# Shaping a nanobody against a DUF7146 domain-containing protein

This site on a DUF7146 domain-containing protein from Pseudomonadota poses a problem of mixed chemistry. Nonpolar helix side chains lie among arginines, glutamates and a histidine-bearing loop, so a binder must cover greasy surface without stranding polar groups away from water. All structures and binding effects described here are computed rather than measured.

Target sequence: MAQRYLELRSLWPLSEGLRFHPRCPFRPKPWTSYHPALLIAVREGRQLKAVQRIFLDPATARYRMKLMLGRPGAGAWQGEGEGSDTLALAEGFETAAAFTRLNAIRCWASMGARRYAHPRLPDTLRRLILAGDDDAEGRRAVEFAETIYARPGLVIERSFPPGHNDWADVLESMR

Starting nanobody: DVQLQASGGGSVQAGGSLRLSCVASQNLDDDWGLGWYRQVPGSQRERVALIFLDRIKYAGSVEGRFTISRDNAKNSIYLQMNNLKPEDSAVYYCRAFNLGSYWGQGTQVTVSS

Predicted complex (target, then binder):
């Protein structure tokens, strides 16, 4: 299930900060139901702050909904690959993973547009790439993040997906 | 919509202090950047102080003299201004922003020599 979800997005194999739960609880009161879900770890440093649950449709391997469990604080999905003094930041897990696959740059995900400036980034960064979605909300999130992250010694750049709304779409278009 | 109401301005001699307050019409949670800006006639509005989560920034001209703070229980943002100089005279505006931006009506600060 999770493998097919990732394969449809050209993101397989990928396991960093991910787990599959075949019977993830979904609890609207008064009843709990159970569904397959991909779990995305949201961390501040090494501390797990929250988990985004991507509930999957078993028939299509598409997501049905995404729900945060816990308080994400200044956390993020911290991407795959080696750290460096260059980091990219995207809104969603899929977009961040796609950016890394296309550009070979580690990309964190804020896990939501309203959270785009929330993640506490490494103090050692010299270059931050704001890999935002190319729509009105995404561009506003990038502008806010530029304001928040600006500091002496940090170069901030914008990188919007060419010809597409997000970097996940760019990666899929190359299949 | 978020409505912001700024207060605490006034006249003071150089070297004096003032505390500006800004009350929001609703709870401003962790998703909001909060700031104070100032404007003199004929100039662009400039950022004085910014607070977002535990991250605080000041304009170089006020660092060490001004302190921004927030009280979430009172939906309030403050600017403590110490050792005021004539150059600090301006209309001060509070701002709350995330994916949109909302401004207070401003409060006048006048610092005499």
């Amino acid at each position: 299930m999770a493998q097919r979800y990732l394969e449809l997005r050209s993101l397989w194999p990928l396991s960093e900060g991910l787990r599959f739960h075949p019977r993830c609880p979904f609890r609207p009161k008064p009843w709990t139901s159970y569904h397959p879900a991909l779990l995305i770890a949201v961390r501040e440093g090494r501390q797990l702050k929250a988990v985004q649950r991507i509930f999957l449709d078993p028939a299509t391997a598409r997501y049905r909904m995404k729900l945060m469990l816990g308080r994400p604080g200044a956390g993020a999905w911290q991407g795959e690959g080696e750290g460096s003094d260059t980091l990219a930041l995207a809104e969603g897990f899929e977009t961040a993973a796609a950016f890394t696959r296309l550009n070979a740059i580690r990309c964190w995900a804020s896990m939501g547009a309203r959270r785009y400036a929330h993640p506490r980034l490494p103090d050692t960064l010299r270059r931050l790439i704001l890999a935002g979605d190319d729509d009105a909300e995404g561009r506003r999130a990038v502008e806010f993040a530029e304001t928040i992250y600006a500091r002496p010694g940090l170069v901030i750049e914008r990188s919007f997906p060419p010809g597409h709304n997000d970097w996940a779409d760019v990666l899929e278009s190359m299949r | 919509d978020v409505q912001l109401q700024a207060s605490g301005g006034g006249s003071v001699q150089a070297g004096g202090s003032l505390r500006l307050s800004c009350v929001a019409s609703q709870n401003l949670d962790d998703d909001w950047g909060l700031g104070w800006y100032r404007q003199v006639p004929g100039s662009q509005r400039e950022r004085v102080a910014l607070i977002f989560l535990d991250r605080i920034k000041y304009a170089g001209s006020v660092e060490g003299r001004f302190t921004i703070s927030r009280d979430n229980a009172k939906n309030s943002i403050y600017l403590q201004m110490n050792n005021l100089k004539p150059e600090d005279s301006a209309v001060y505006y509070c701002r709350a922003f995330n994916l949109g931006s909302y401004w207070g009506q401003g409060t006048q600060v006048t610092v005499s020599s």

Numbering runs sequentially along each chain, not by an antibody scheme. Each variant is built on the best design so far, called the baseline, and compared with it.

## CDR1 and the edge of CDR3

The CDR1 variant D29I/D31F/G33I is predicted to bind far worse than the starting design. Originally, binder Asp31 forms a salt bridge with target Arg114 and a hydrogen bond with His118, while binder Asp29 and Gly33 graze target Arg114 and Phe144, respectively. The variant cannot be placed reliably. Trading acids for hydrophobic groups beside an arginine may be costly, but no single substitution can be blamed.

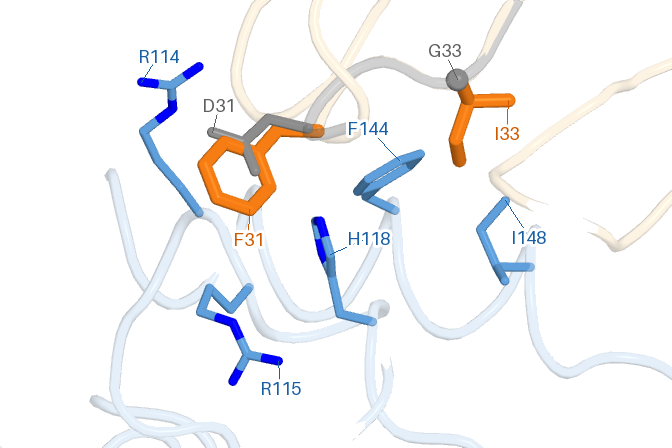
D31F and G33I, laid onto the earlier pose near target Arg114, His118 and Phe144, with old side chains gray, new ones orange and target residues blue. Here and below, any dashes link polar atoms that lie close in one sampled model; the text goes by what most predictions agree on, which may be fewer bonds.

G100T, in CDR3, is expected to enhance affinity. The glycine has no lasting contact, and the threonine only brushes target Arg140. Elsewhere, binder Leu50, Arg55 and Phe97 gain packing against target Phe144, Ile148 and Arg140, respectively. Threonine allows fewer backbone shapes than glycine, so it may act by steadying the loop. G100T joins the baseline.

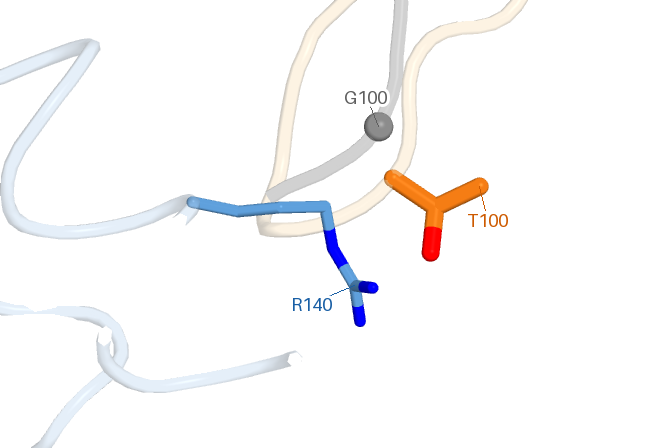
G100T beside target Arg140.

## CDR2 and CDR3 against the helices

With K57S in CDR2, predicted binding is weaker. Binder Lys57 lies against target Ile148 and hydrogen-bonds to the backbone of Ala150. Serine, presumably too short, keeps neither contact, and the packing gained elsewhere with G100T also disappears. The baseline is unchanged.

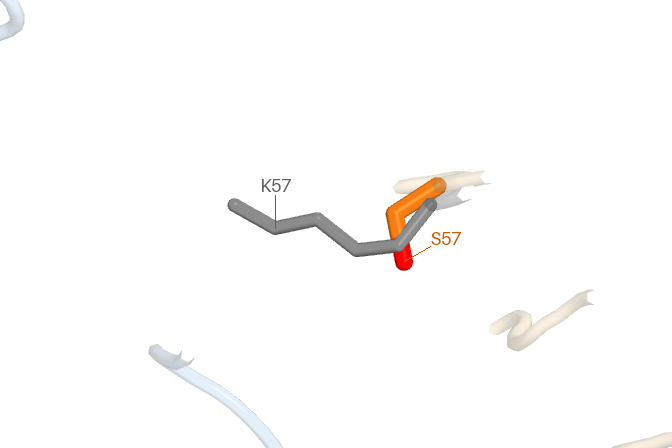
K57S, with the old binder laid onto the new pose and no target residue near enough to draw.

L99H, in CDR3, is expected to reduce affinity sharply. Binder Leu99 nestles among target Ala113, Arg114, Glu137 and Ala141, with a backbone hydrogen bond to Arg140. Histidine keeps that bond and rests on Glu137, Arg140 and Ala141, but leaves Ala113 and Arg114. Binder Asn98 also loses its hydrogen bond to target Arg114, and binder Lys57 its packing on target Ile148. A niche of methyl groups and side-chain stems probably suits leucine better than a flat, polar ring, and leucine stays.

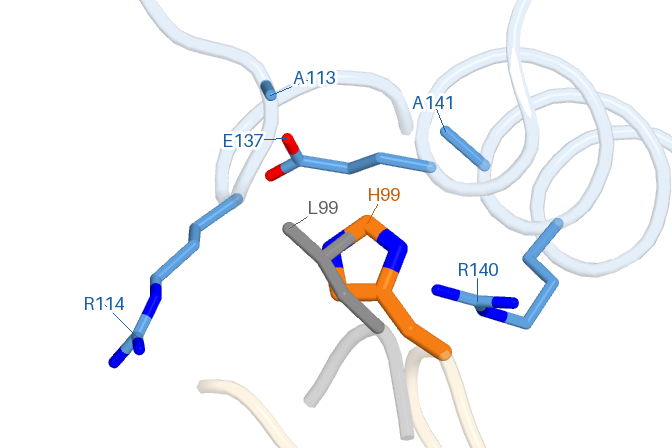
L99H among target Ala113, Arg114, Glu137, Arg140 and Ala141.

## Around the target's His118 loop and Arg114

R55T/N98R leaves predicted binding about the same. In CDR2, binder Arg55 hydrogen-bonds to the backbone of target Ala117 and His118, but sits near the positive Arg120. Threonine sheds both the bonds and the repulsion while still touching target Ile148. In CDR3, binder Arg98 stays against target Arg114 but replaces asparagine's hydrogen bond with a like-charge encounter. Gains and losses may cancel, and neither substitution is kept.

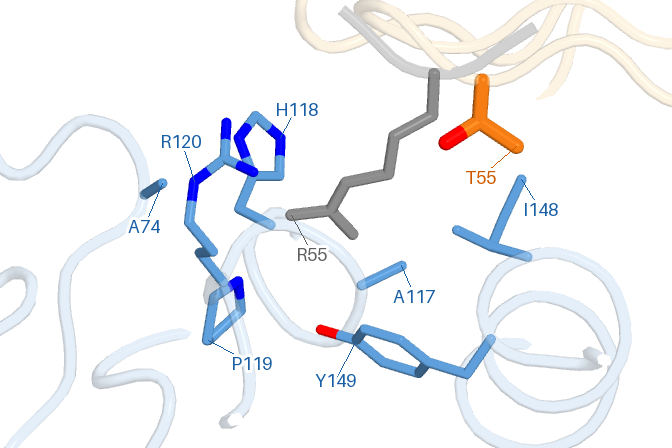
R55T near target Ala117, His118, Arg120 and Ile148.

The CDR2 variant F52M is predicted to bind worse. Methionine touches the same target residues as phenylalanine: Ala117, His118, Phe144 and Ile148. Binder Leu53 and Arg55 gain some packing, but binder Asp31 loses its hydrogen bond to target His118. That loss, or the cost of ordering a flexible chain, may explain the result. The baseline keeps Phe52.

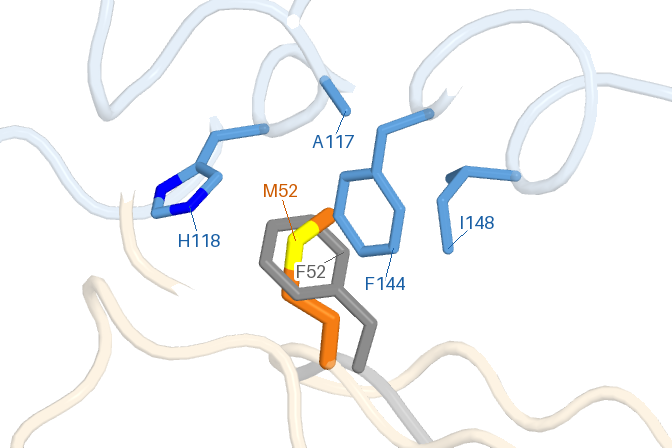
F52M against target Ala117, His118, Phe144 and Ile148.

For F52H/N98D, expected affinity is essentially unchanged. Binder His52 preserves the phenylalanine's contacts, as another flat ring might, and binder Asp98 turns the hydrogen bond with target Arg114 into a salt bridge. Binder Arg47 also reaches target Thr147. The substitutions could each be neutral or could offset one another, and neither is carried forward.

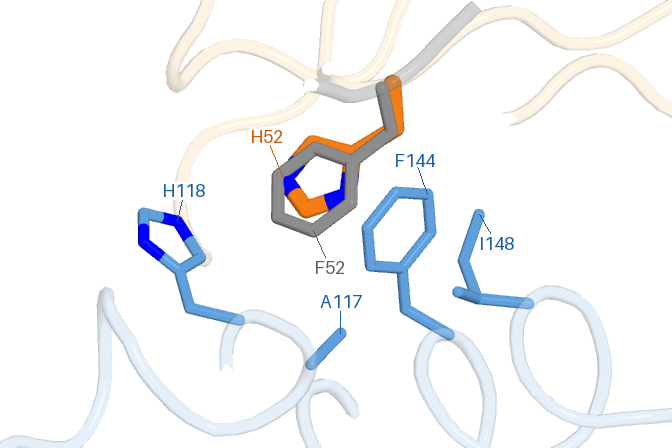
F52H against target Ala117, His118, Phe144 and Ile148.

Predicted binding is much weaker for D31P/L53K/N98Q, which alters all three CDRs. In the baseline, binder Asp31 and Leu53 meet target His118, and binder Asn98 hydrogen-bonds to target Arg114. The variant has no dependable binding geometry and is dropped. Proline may distort CDR1, or lysine may be unwelcome on an arginine-rich surface, but these are conjectures.

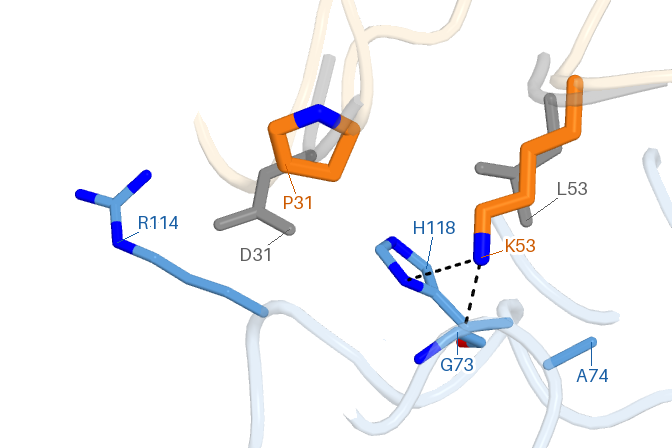
L53K and D31P near target Gly73, Ala74, Arg114 and His118.

D30L/L99I is expected to reduce affinity greatly. It replaces CDR1's Asp30, which has a backbone hydrogen bond to target His118, and CDR3's Leu99 in its helical niche. No convincing complex emerges, so the baseline stands. Isoleucine branches closer to the backbone than leucine and may fit poorly, although its effect cannot be separated from that of D30L.

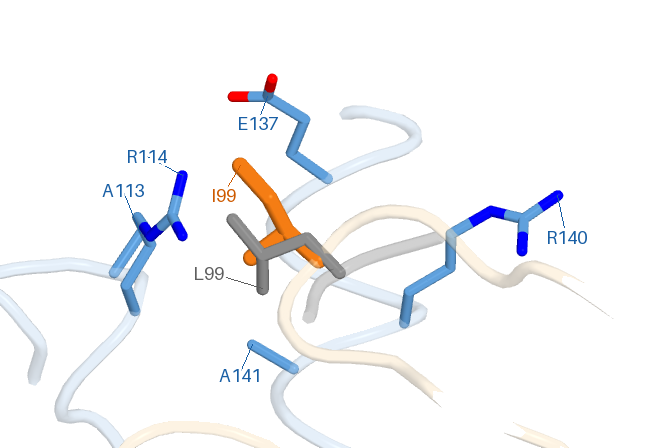
L99I among target Ala113, Arg114, Glu137, Arg140 and Ala141.

## CDR1 and CDR2 across the target's loops and Phe144

D30N/G33P/L53F is predicted to bind worse. Binder Pro33 now rests on target Phe144, and binder Phe53 extends beyond target His118 to Gly73 and Ala74. However, binder positions 30 and 31 lose their hydrogen bonds to His118, and binder Leu50 and Phe52 come away from Phe144. The new packing apparently fails to repay these losses, and the variant is set aside.

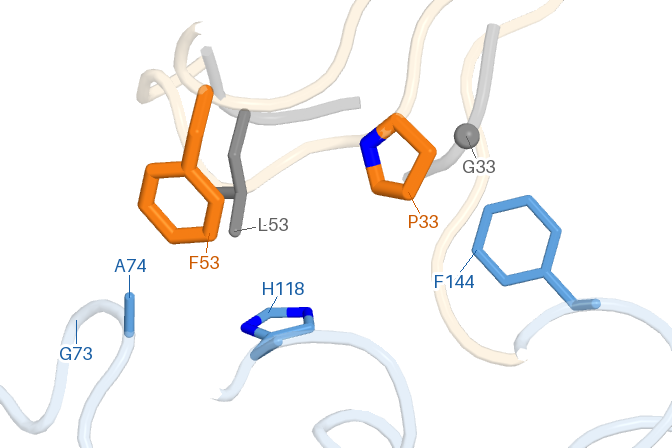
L53F and G33P near target Gly73, Ala74, His118 and Phe144.

With D30P/L53F, predicted binding is again weaker. Binder Phe53 lies against target His118 as leucine does, while binder Pro30 makes no stable contact. The hydrogen bonds from binder positions 30 and 31 to His118 vanish, which may outweigh new contacts between binder Arg47 and target Thr147. Neither substitution is retained.

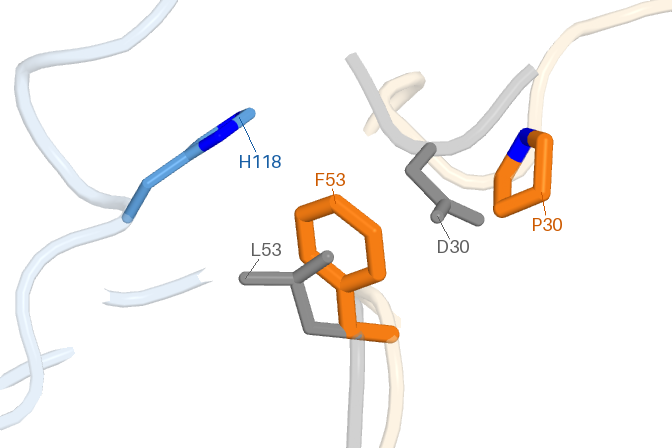
L53F and D30P beside target His118.

G33W/K57S is expected to enhance affinity. Where glycine only skims target Phe144, binder Trp33 spreads across Ala117, Phe144 and Ile148. Binder Phe52 leaves target Ala117 and Phe144 and, with Leu53, meets target Gly73. Binder Asp30 gains a salt bridge to target Arg71, binder Asp31 loses its hydrogen bond to target His118, and binder Ser57 makes only glancing contact. Since K57S alone weakens predicted binding, the credit goes to tryptophan, probably because its broad ring covers the nonpolar patch. Both substitutions enter the baseline.

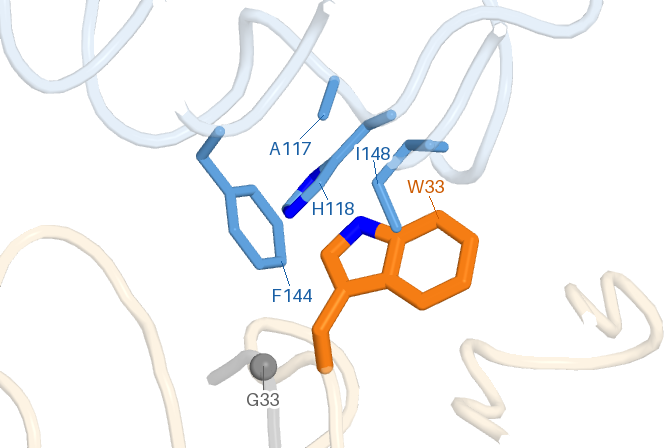
G33W among target Ala117, His118, Phe144 and Ile148.

D30W is predicted to bind worse than this baseline. The salt bridge from binder Asp30 to target Arg71 disappears, the tryptophan finds no lasting partner, and binder Leu99 loses its packing on target Arg140. Charge seems more useful here than bulk, and Asp30 stays.

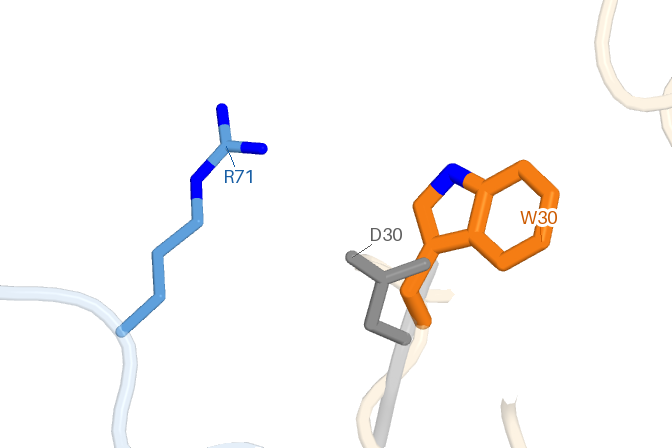
D30W beside target Arg71.

## CDR3 and its neighbours across the interface

N98T/L99F is expected to reduce affinity severely. In the baseline, binder Asn98 only grazes target Arg114, whereas binder Leu99 fits among target Ala113, Arg114, Glu137, Arg140 and Ala141. The variant cannot be positioned with confidence and is discarded. Phenylalanine may be too large for the niche, though N98T could contribute.

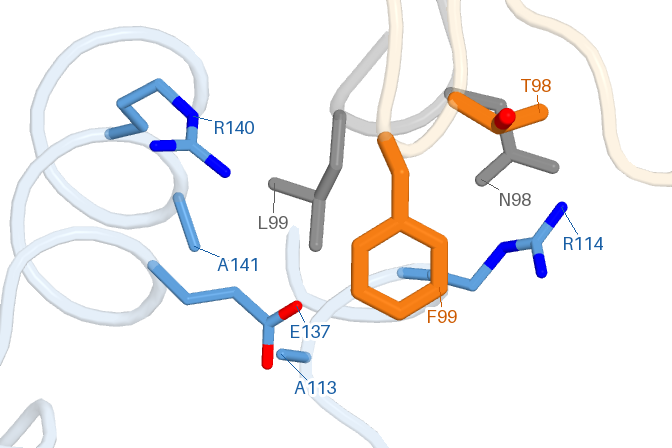
L99F and N98T, laid onto the earlier pose near target Ala113, Arg114, Glu137, Arg140 and Ala141.

For D31N/L53I/F97Y, predicted binding is much stronger. Each new residue keeps its predecessor's contact: binder Asn31 brushes target His118, binder Ile53 meets target Gly73, and binder Tyr97 in CDR3 lies on target Phe144. Elsewhere, binder Trp33 gains a hydrogen bond to the backbone of target Ala117, and binder Asn98 a backbone hydrogen bond to target Arg114, although binder Asp54 approaches the similarly charged target Glu44. The nanobody may be better seated, but the contacts do not reveal which substitution is responsible. All three are kept.

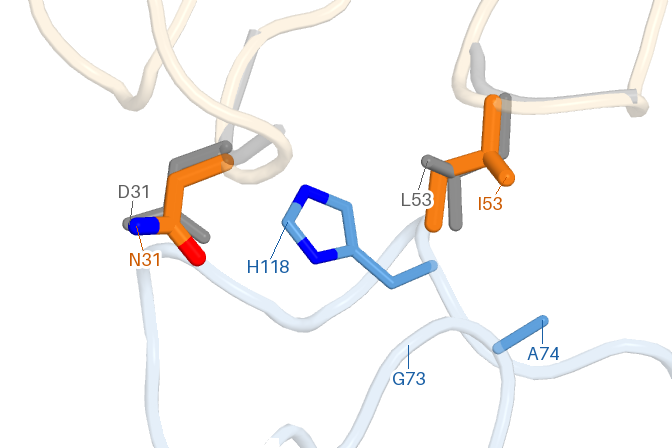
L53I and D31N near target Gly73, Ala74 and His118.

## The whole interface

The best design carries D31N/G33W/L53I/K57S/F97Y/G100T. It is predicted to bind far better than the starting nanobody, with a confidently modelled interface.

Final sequence: DVQLQASGGGSVQAGGSLRLSCVASQNLDDNWWLGWYRQVPGSQRERVALIFIDRISYAGSVEGRFTISRDNAKNSIYLQMNNLKPEDSAVYYCRAYNLTSYWGQGTQVTVSS

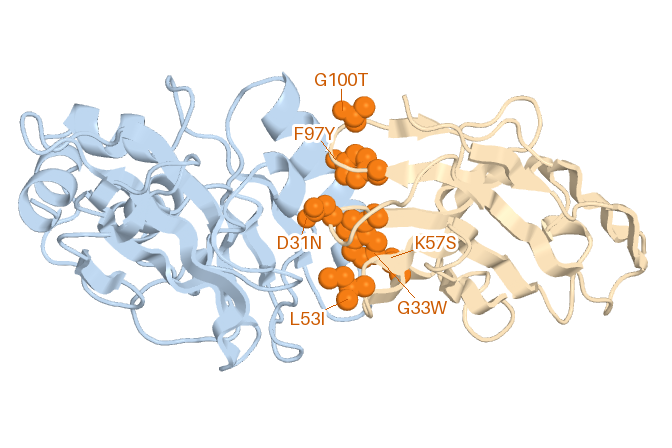
The final complex, with the target pale blue, the binder pale orange and side chains that differ from the start as orange spheres.

The predictions favor broad nonpolar cover of target Phe144 and Ile148, supplied by binder Trp33 and Leu50, with Tyr97 and Arg95 also against Phe144. They favor leucine at binder position 99, a flat ring at 52, and threonine over glycine at 100. Binder Asn31, Ile53 and Tyr97 are supported only as a set.

Around this core, the predicted interface pairs binder Trp33 and Arg55 with the target's loop backbone, binder Asp54 with target Arg120, and binder Asn98 with target Arg114, though positions 55 and 98 show some tolerance. The predictions also favor keeping binder Asp30, since every variant replacing it fares worse, although only D30W isolates the effect. They argue against making CDR1 hydrophobic wholesale, shortening binder Lys57 to serine without Trp33, and exchanging binder Leu99 for a ring or, less certainly, a differently branched side chain.